A nanobody against an actinomycete helix-turn-helix regulator

The most distinctive residue of this site was a tyrosine in a loop near the target's C-terminal end, offering a ring to pack against and a hydroxyl for hydrogen bonding. The target was a helix-turn-helix transcriptional regulator from Actinomycetes, possibly one domain of it, and the binder was a nanobody. All structures and effects on binding were computed, not measured, and may be mistaken.

Target sequence: MSRLLAMIDEYRDAHGQPSDASIARAIGIAPQTLNSWRKRGMRKLPNQETLRELARFLKRSEADVLYAAGVDTGYIIETEADPAADAAEAG

Starting nanobody: QVQLQESGGGLVQAGGSLRLSCAASGNISSFDLMGWYRQAPGKEREFVAAIFNNGGTVYADSVKGRFTISRDNAKNTVYLQMNSLKPEDTAVYYCASAPPGYWGQGTQVTVSS

Here is the predicted structure of the unmutated complex.
Amino acid sequence: MSRLLAMIDEYRDAHGQPSDASIARAIGIAPQTLNSWRKRGMRKLPNQETLRELARFLKRSEADVLYAAGVDTGYIIETEADPAADAAEAG
Amino acid sequence: QVQLQESGGGLVQAGGSLRLSCAASGNISSFDLMGWYRQAPGKEREFVAAIFNNGGTVYADSVKGRFTISRDNAKNTVYLQMNSLKPEDTAVYYCASAPPGYWGQGTQVTVSS
């Protein structure tokens, strides 16, 4: 599941289900780009301007948007919480 | 492939400053994004700051106005200037680059009250 698309869908649910086409227009991307993200996944990190417009439109921080897109594209690899908190499982 | 090495961590009093460096073994201008992450004991790794190849920057809200990310392409180094440090900034700080994704080994920053 795309984290960035989940943020977009959360916005849609909270704002009367605006269409993807209207969202794409508001953030300055082609509707085909957003459709491709939904159907084929996001292959490359969007440029900074797109991330900034997403943050503005979704009313989220640029950091939240960058992180979501970064994880979706593999630019950011999430790691587990610190293993020291699970010392009872230490081998 | 590129290796990243962090330095500049240490123990500092609250309100103090530190400057972290991330030296790369290769040309950092080939990455779209370089950044800093941190992980405190018992917490997930947290985004701190990133710098795009064109110089644009993004900061986590918790550090905005206190931390500054910068880069020196001639030295293949990315910096994190950390001012007005707080005990909650205590963590291991990791440098990262993408694409391809590389991580450094981490440097400990400890802020005492």

Numbering runs sequentially along each chain, with no antibody scheme. The tyrosine, Y75, met the binder's D32 in CDR1 and A98 and P99 in CDR3. From CDR2, F52 lay against the target's helical Q48 and L51, T57 made a backbone hydrogen bond to Q48, and V58 touched E62, A63 and L66. In the binder's framework, F47 rested on the target's A63 and L66, Y37 met I76, and R45 hydrogen-bonded to T79. Each change below was made to the nanobody, and the starting design served as the first running best.

1. L33M in CDR1 with F52L in CDR2 was expected to hurt badly. L33 had only grazed the target's L45 and L66, while F52 had covered Q48 and L51. With a more flexible chain at 33 and no ring at 52, the variant had no reliable placement on the target.

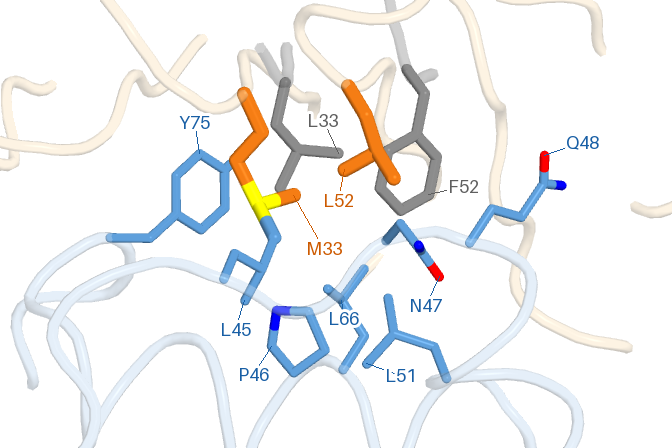
L33M and F52L near the target's L45, Q48, L51 and L66, with old side chains gray, new ones orange and target residues blue. Throughout, dashed lines are the polar contacts of just the one model drawn; the discussion ignores those that don't recur across predictions.

2. F52L alone was also expected to hurt greatly. Leucine kept the position hydrophobic but lacked the flat face that had met the target's Q48 and L51, and the pose became uncertain. The starting arrangement probably depended on that ring.

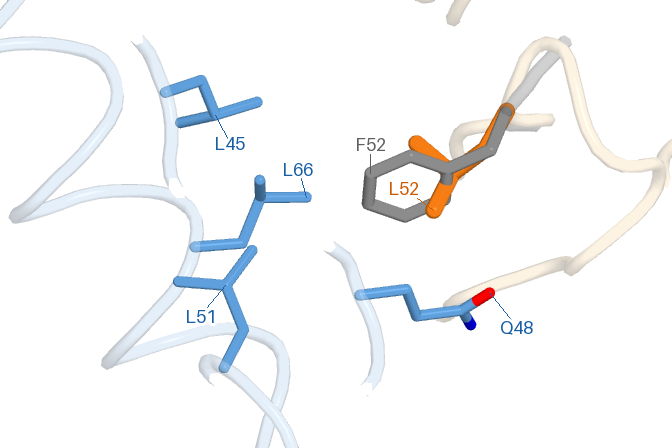
F52L laid onto the earlier pose, beside the target's L45, Q48, L51 and L66.

3. G56S, in CDR2, was expected to do serious harm. The glycine had barely reached the target's Q48, yet even a small serine left no dependable pose. So light a contact explained little, but glycine allows backbone angles that other residues resist, and the loop may have needed them.

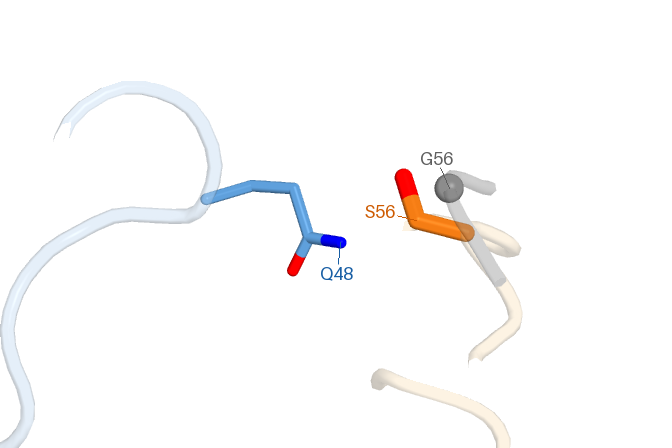
G56S beside the target's Q48.

4. With G56Y, predicted binding was hurt severely. A large ring replaced the glycine at the edge of the target's Q48, and no convincing complex formed. Since serine had fared similarly, bulk was unlikely to be the whole reason.

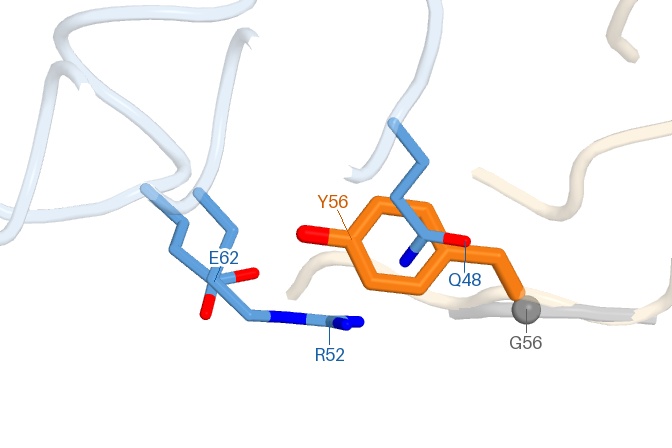
G56Y laid onto the earlier pose, near the target's Q48, R52 and E62.

5. D32N in CDR1 and P99Y in CDR3 were together expected to hurt a great deal. Both original residues had pressed on the target's Y75, and D32 had also hydrogen-bonded to it. The variant gave up a charged acceptor and a rigid proline at once and could not be placed reliably, leaving each change's share unknown.

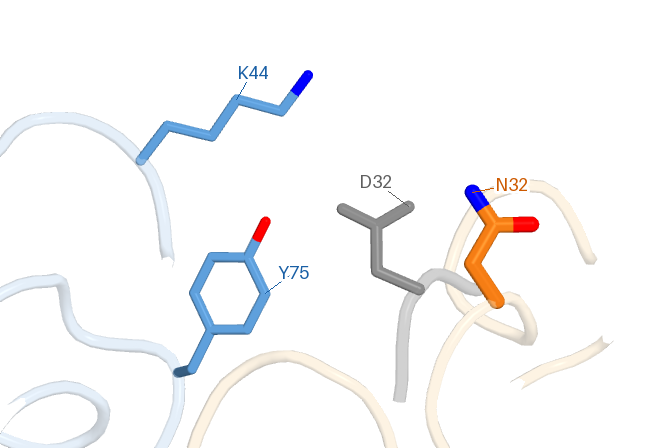
D32N laid onto the earlier pose, near the target's K44 and Y75.

6. Pairing F52L with P99D was expected to hurt heavily. The ring against the target's Q48 and L51 was gone, a carboxylate replaced the proline against Y75, and the pose was unresolved. F52L had been damaging enough alone, so this said little about the aspartate.

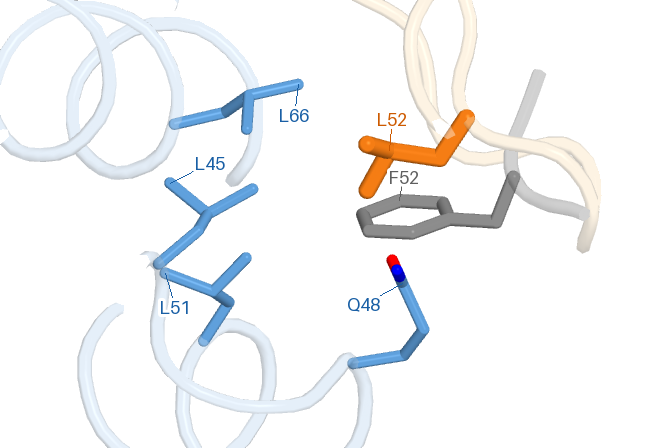
F52L among the target's L45, Q48, L51 and L66.

7. G56F was expected to hurt sharply. In place of the glycine's faint contact with the target's Q48 came a purely hydrophobic ring, and again no clear pose emerged. Polar and nonpolar replacements had now fared alike, consistent with a backbone requirement.

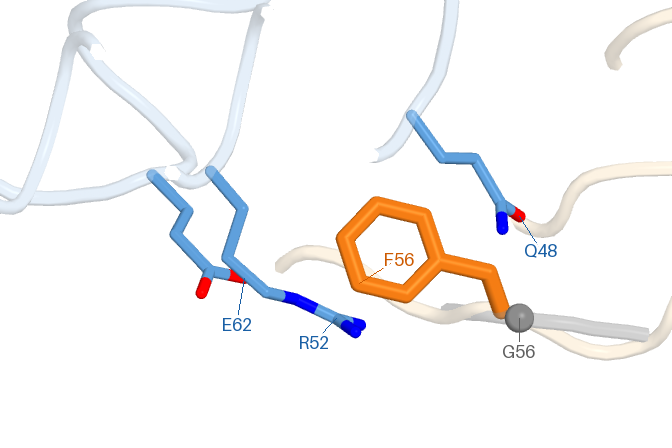
G56F near the target's Q48, R52 and E62.

8. A98M, in CDR3, was expected to hurt, though less than the preceding changes. Alanine's methyl had sat against the target's Y75, and with methionine the placement became doubtful. The longer chain may have crowded that spot.

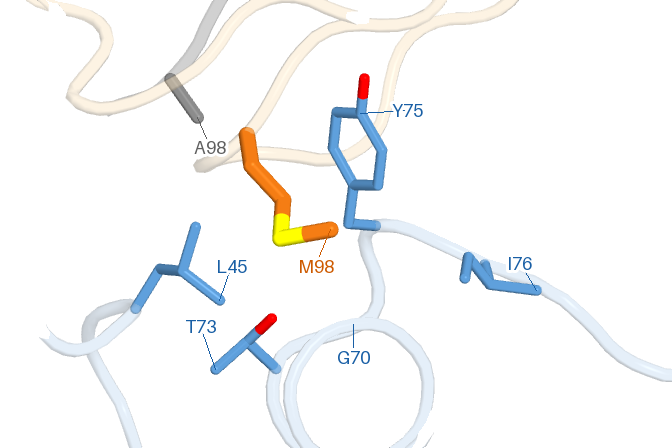
A98M near the target's T73, Y75 and I76.

9. The combination of G56D and A98S was likewise expected to hurt. It removed the glycine near the target's Q48, made the small contact with Y75 polar, and yielded no trustworthy pose. The contacts did not explain why the loss was milder than with the earlier changes at 56.

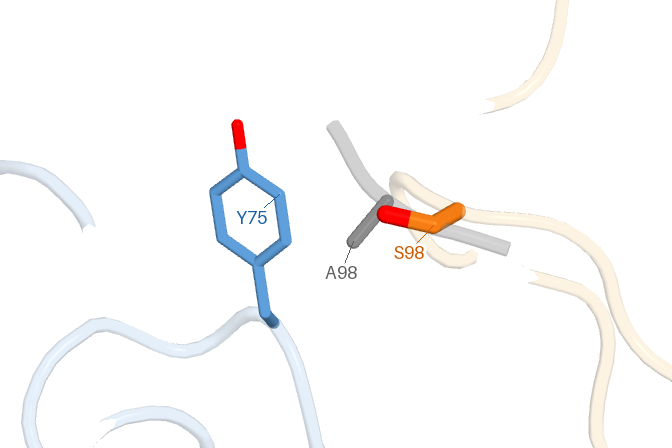
A98S beside the target's Y75.

10. F52L with G101R, in CDR3, was expected to help, and the variant became the running best. G101 had made no steady contact, whereas arginine hydrogen-bonded to the backbone of the target's G74 and Y75 and lay along I77. This suited a loop, where backbone carbonyls can be free to accept hydrogen bonds. The pose shifted, and L52 settled on the target's L66. The binder's Y37 moved from I76 to I77, bonding to its backbone, E44 gained a hydrogen bond to T79, and F47 left A63 and L66. Only G101R separated this from variant 2, so the arginine appeared to support a pose in which leucine fitted. It was never tried with F52 retained.

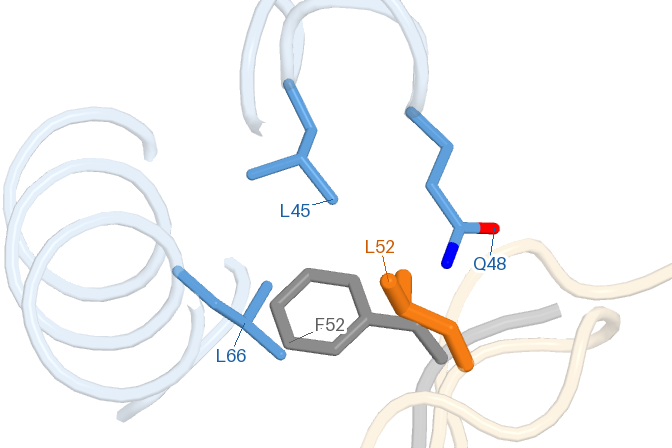
F52L, with the old binder laid onto the new pose, near the target's L45, Q48 and L66.

11. P99I with R101D, made on the design carrying L52 and R101, was expected to hurt badly. Proline had rested on the target's Y75, and arginine had held the G74 and Y75 backbone. Aspartate is short and cannot donate hydrogen bonds to carbonyls, which may explain the lack of a settled pose, though isoleucine could also have contributed.

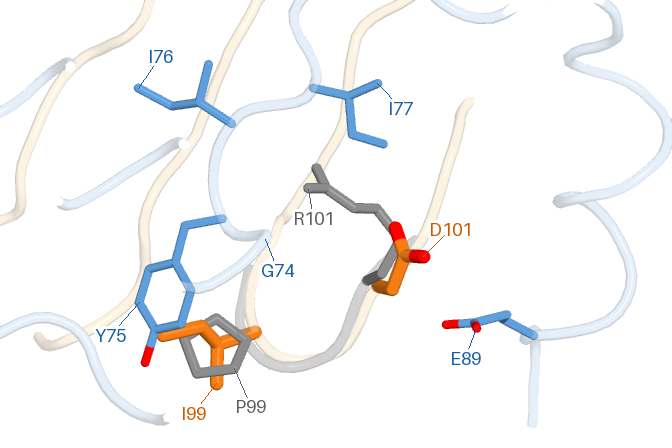
R101D and P99I laid onto the earlier pose, near the target's G74, Y75, I76 and I77.

12. Together, L33N and L52M were expected to do major harm. In the shifted pose, L33 had touched the target's Y75 and I76, and L52 had touched L66. One hydrophobic contact turned polar and the other more flexible, and the model found no firm arrangement. Neither change could be singled out.

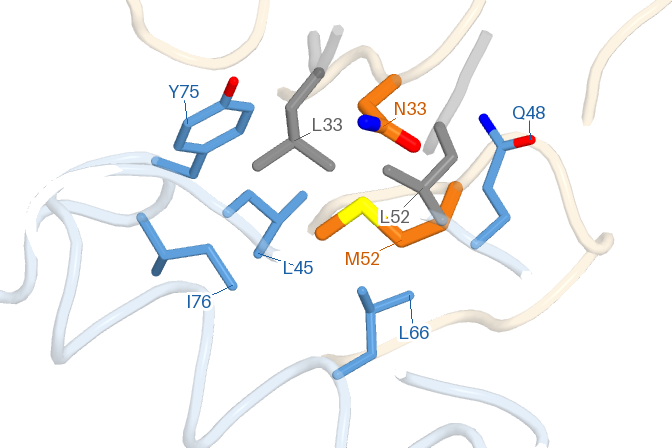
L52M and L33N near the target's L66, Y75 and I76.

13. V58Y, in CDR2, was expected to hurt greatly. Valine had nestled against the target's helical A63, L66 and Y67, while the tyrosine variant had no credible pose. That patch probably had room only for a compact side chain.

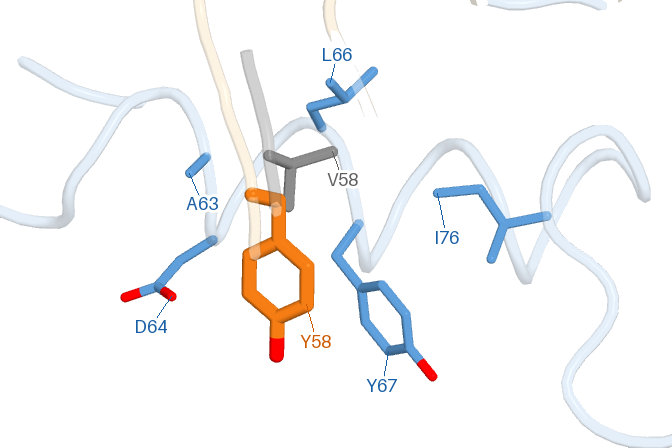
V58Y against the target's A63, L66 and Y67.

14. R101Q was expected to hurt. Glutamine still touched the target's I77 but lost the hydrogen bonds to the G74 and Y75 backbone. Farther away, the binder's E44 let go of T79 and A81, and R45 lost its backbone pairing with E80. This single change suggested that arginine's reach and hydrogen-bond donors helped hold the whole loop against the nanobody.

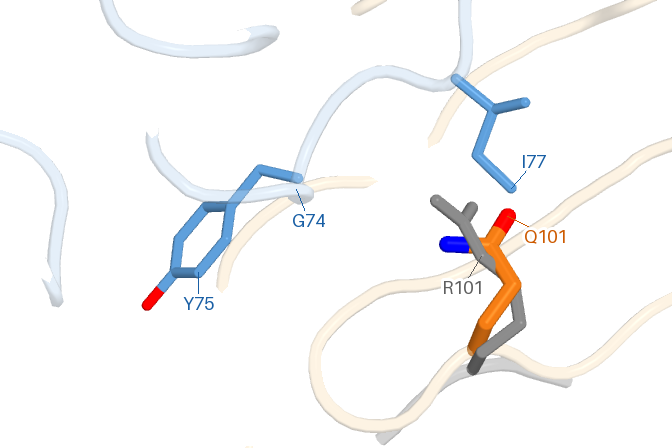
R101Q, with the old binder laid onto the new pose, beside the target's G74, Y75 and I77.

15. A large loss was predicted for A98S with P99I, which was expected to hurt despite leaving R101 intact. Both originals had leaned on the target's Y75, and their replacements gave no assured pose. A polar group at 98, a looser backbone at 99, or both may have spoiled the fit.

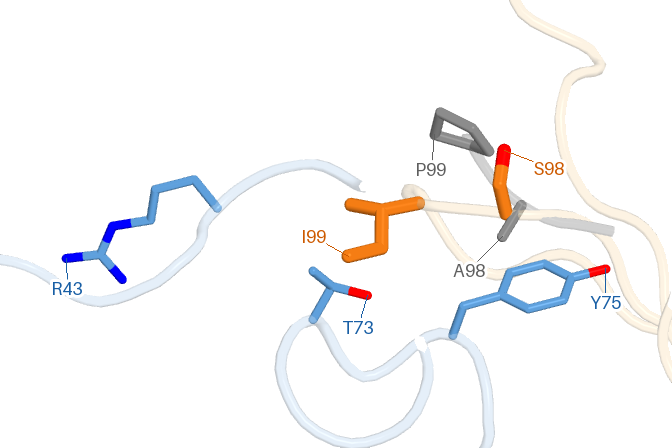
A98S and P99I near the target's R43, T73 and Y75.

16. A98L and R101P were jointly expected to hurt severely. Leucine added bulk where alanine had met the target's Y75, and proline could not replace arginine's bonds to the G74 and Y75 backbone. The pose was left undetermined, in keeping with earlier losses at each position.

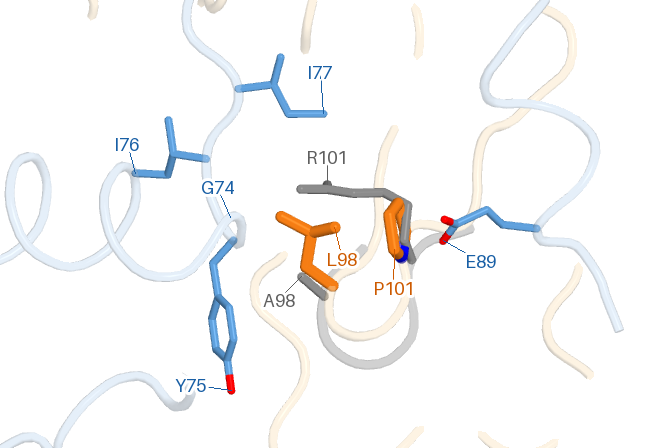
R101P and A98L laid onto the earlier pose, near the target's G74, Y75, I76 and I77.

17. L33N with G56Y was expected to hurt a great deal. The variant gave up the leucine on the target's Y75 and I76 and the glycine that skimmed Q48 and L66, and it could not be positioned with confidence. Both changes had appeared in poor variants before, and their effects here were inseparable.

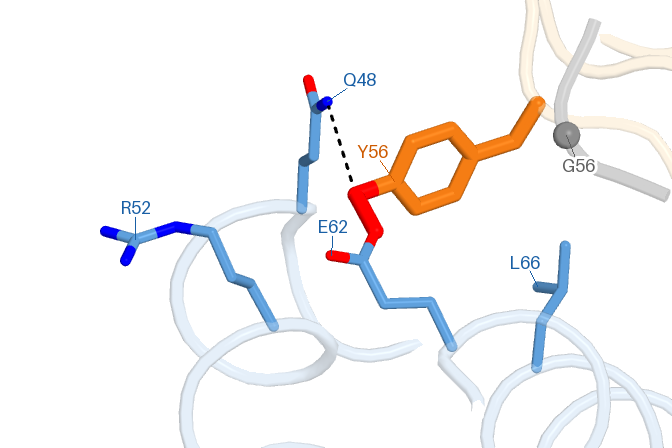
G56Y near the target's Q48, R52, E62 and L66.

18. N54G, in CDR2, was expected to help, giving a new running best. Asparagine had lain against the target's Q48 and hydrogen-bonded to it, whereas glycine only brushed it. The contacts did not explain the gain. Glycine may have eased the turn of the loop.

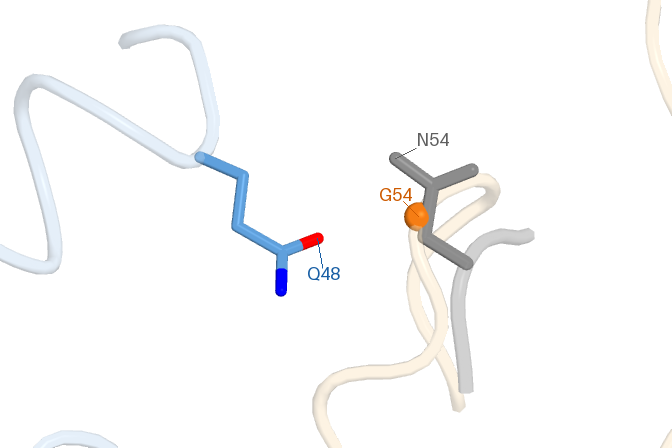
N54G beside the target's Q48.

The best design overall was variant 18, which carried F52L, N54G and G101R. Its predicted binding was far better than the start's, and its interface was modelled with confidence.

Final nanobody: QVQLQESGGGLVQAGGSLRLSCAASGNISSFDLMGWYRQAPGKEREFVAAILNGGGTVYADSVKGRFTISRDNAKNTVYLQMNSLKPEDTAVYYCASAPPRYWGQGTQVTVSS

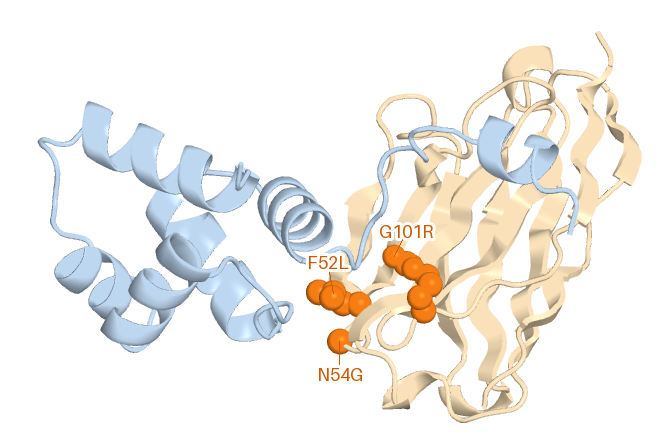
The final complex, with the target pale blue, the binder pale orange and the side chains that differ from the start as orange spheres.

The predictions favored a binder that gripped the target's loop from G74 to A81. The best-supported feature was arginine at binder position 101, long enough to bond to the G74 and Y75 backbone while lying on I77. Around the target's Y75, they favored a small alanine at 98 and retained D32 and P99, with hydrophobic L33 on I76, though these last three were never changed alone. The framework, which was not varied, carried the rest of the loop: Y37 and W103 met the target's I77, F47 met Y67, I76 and E78, E44 bonded to T79, and R45 formed a salt bridge and a backbone bond with E80.

On the target's helices, the predictions favored compact hydrophobic side chains: valine at binder position 58 against A63, L66 and Y67, and leucine at 52 against Q48 and L66, provided R101 was present. Near the target's Q48, they favored glycine at 54 and 56. They argued against replacing G56, adding bulk at 58 or 98, removing the ring at 52 by itself, and giving up the arginine at 101.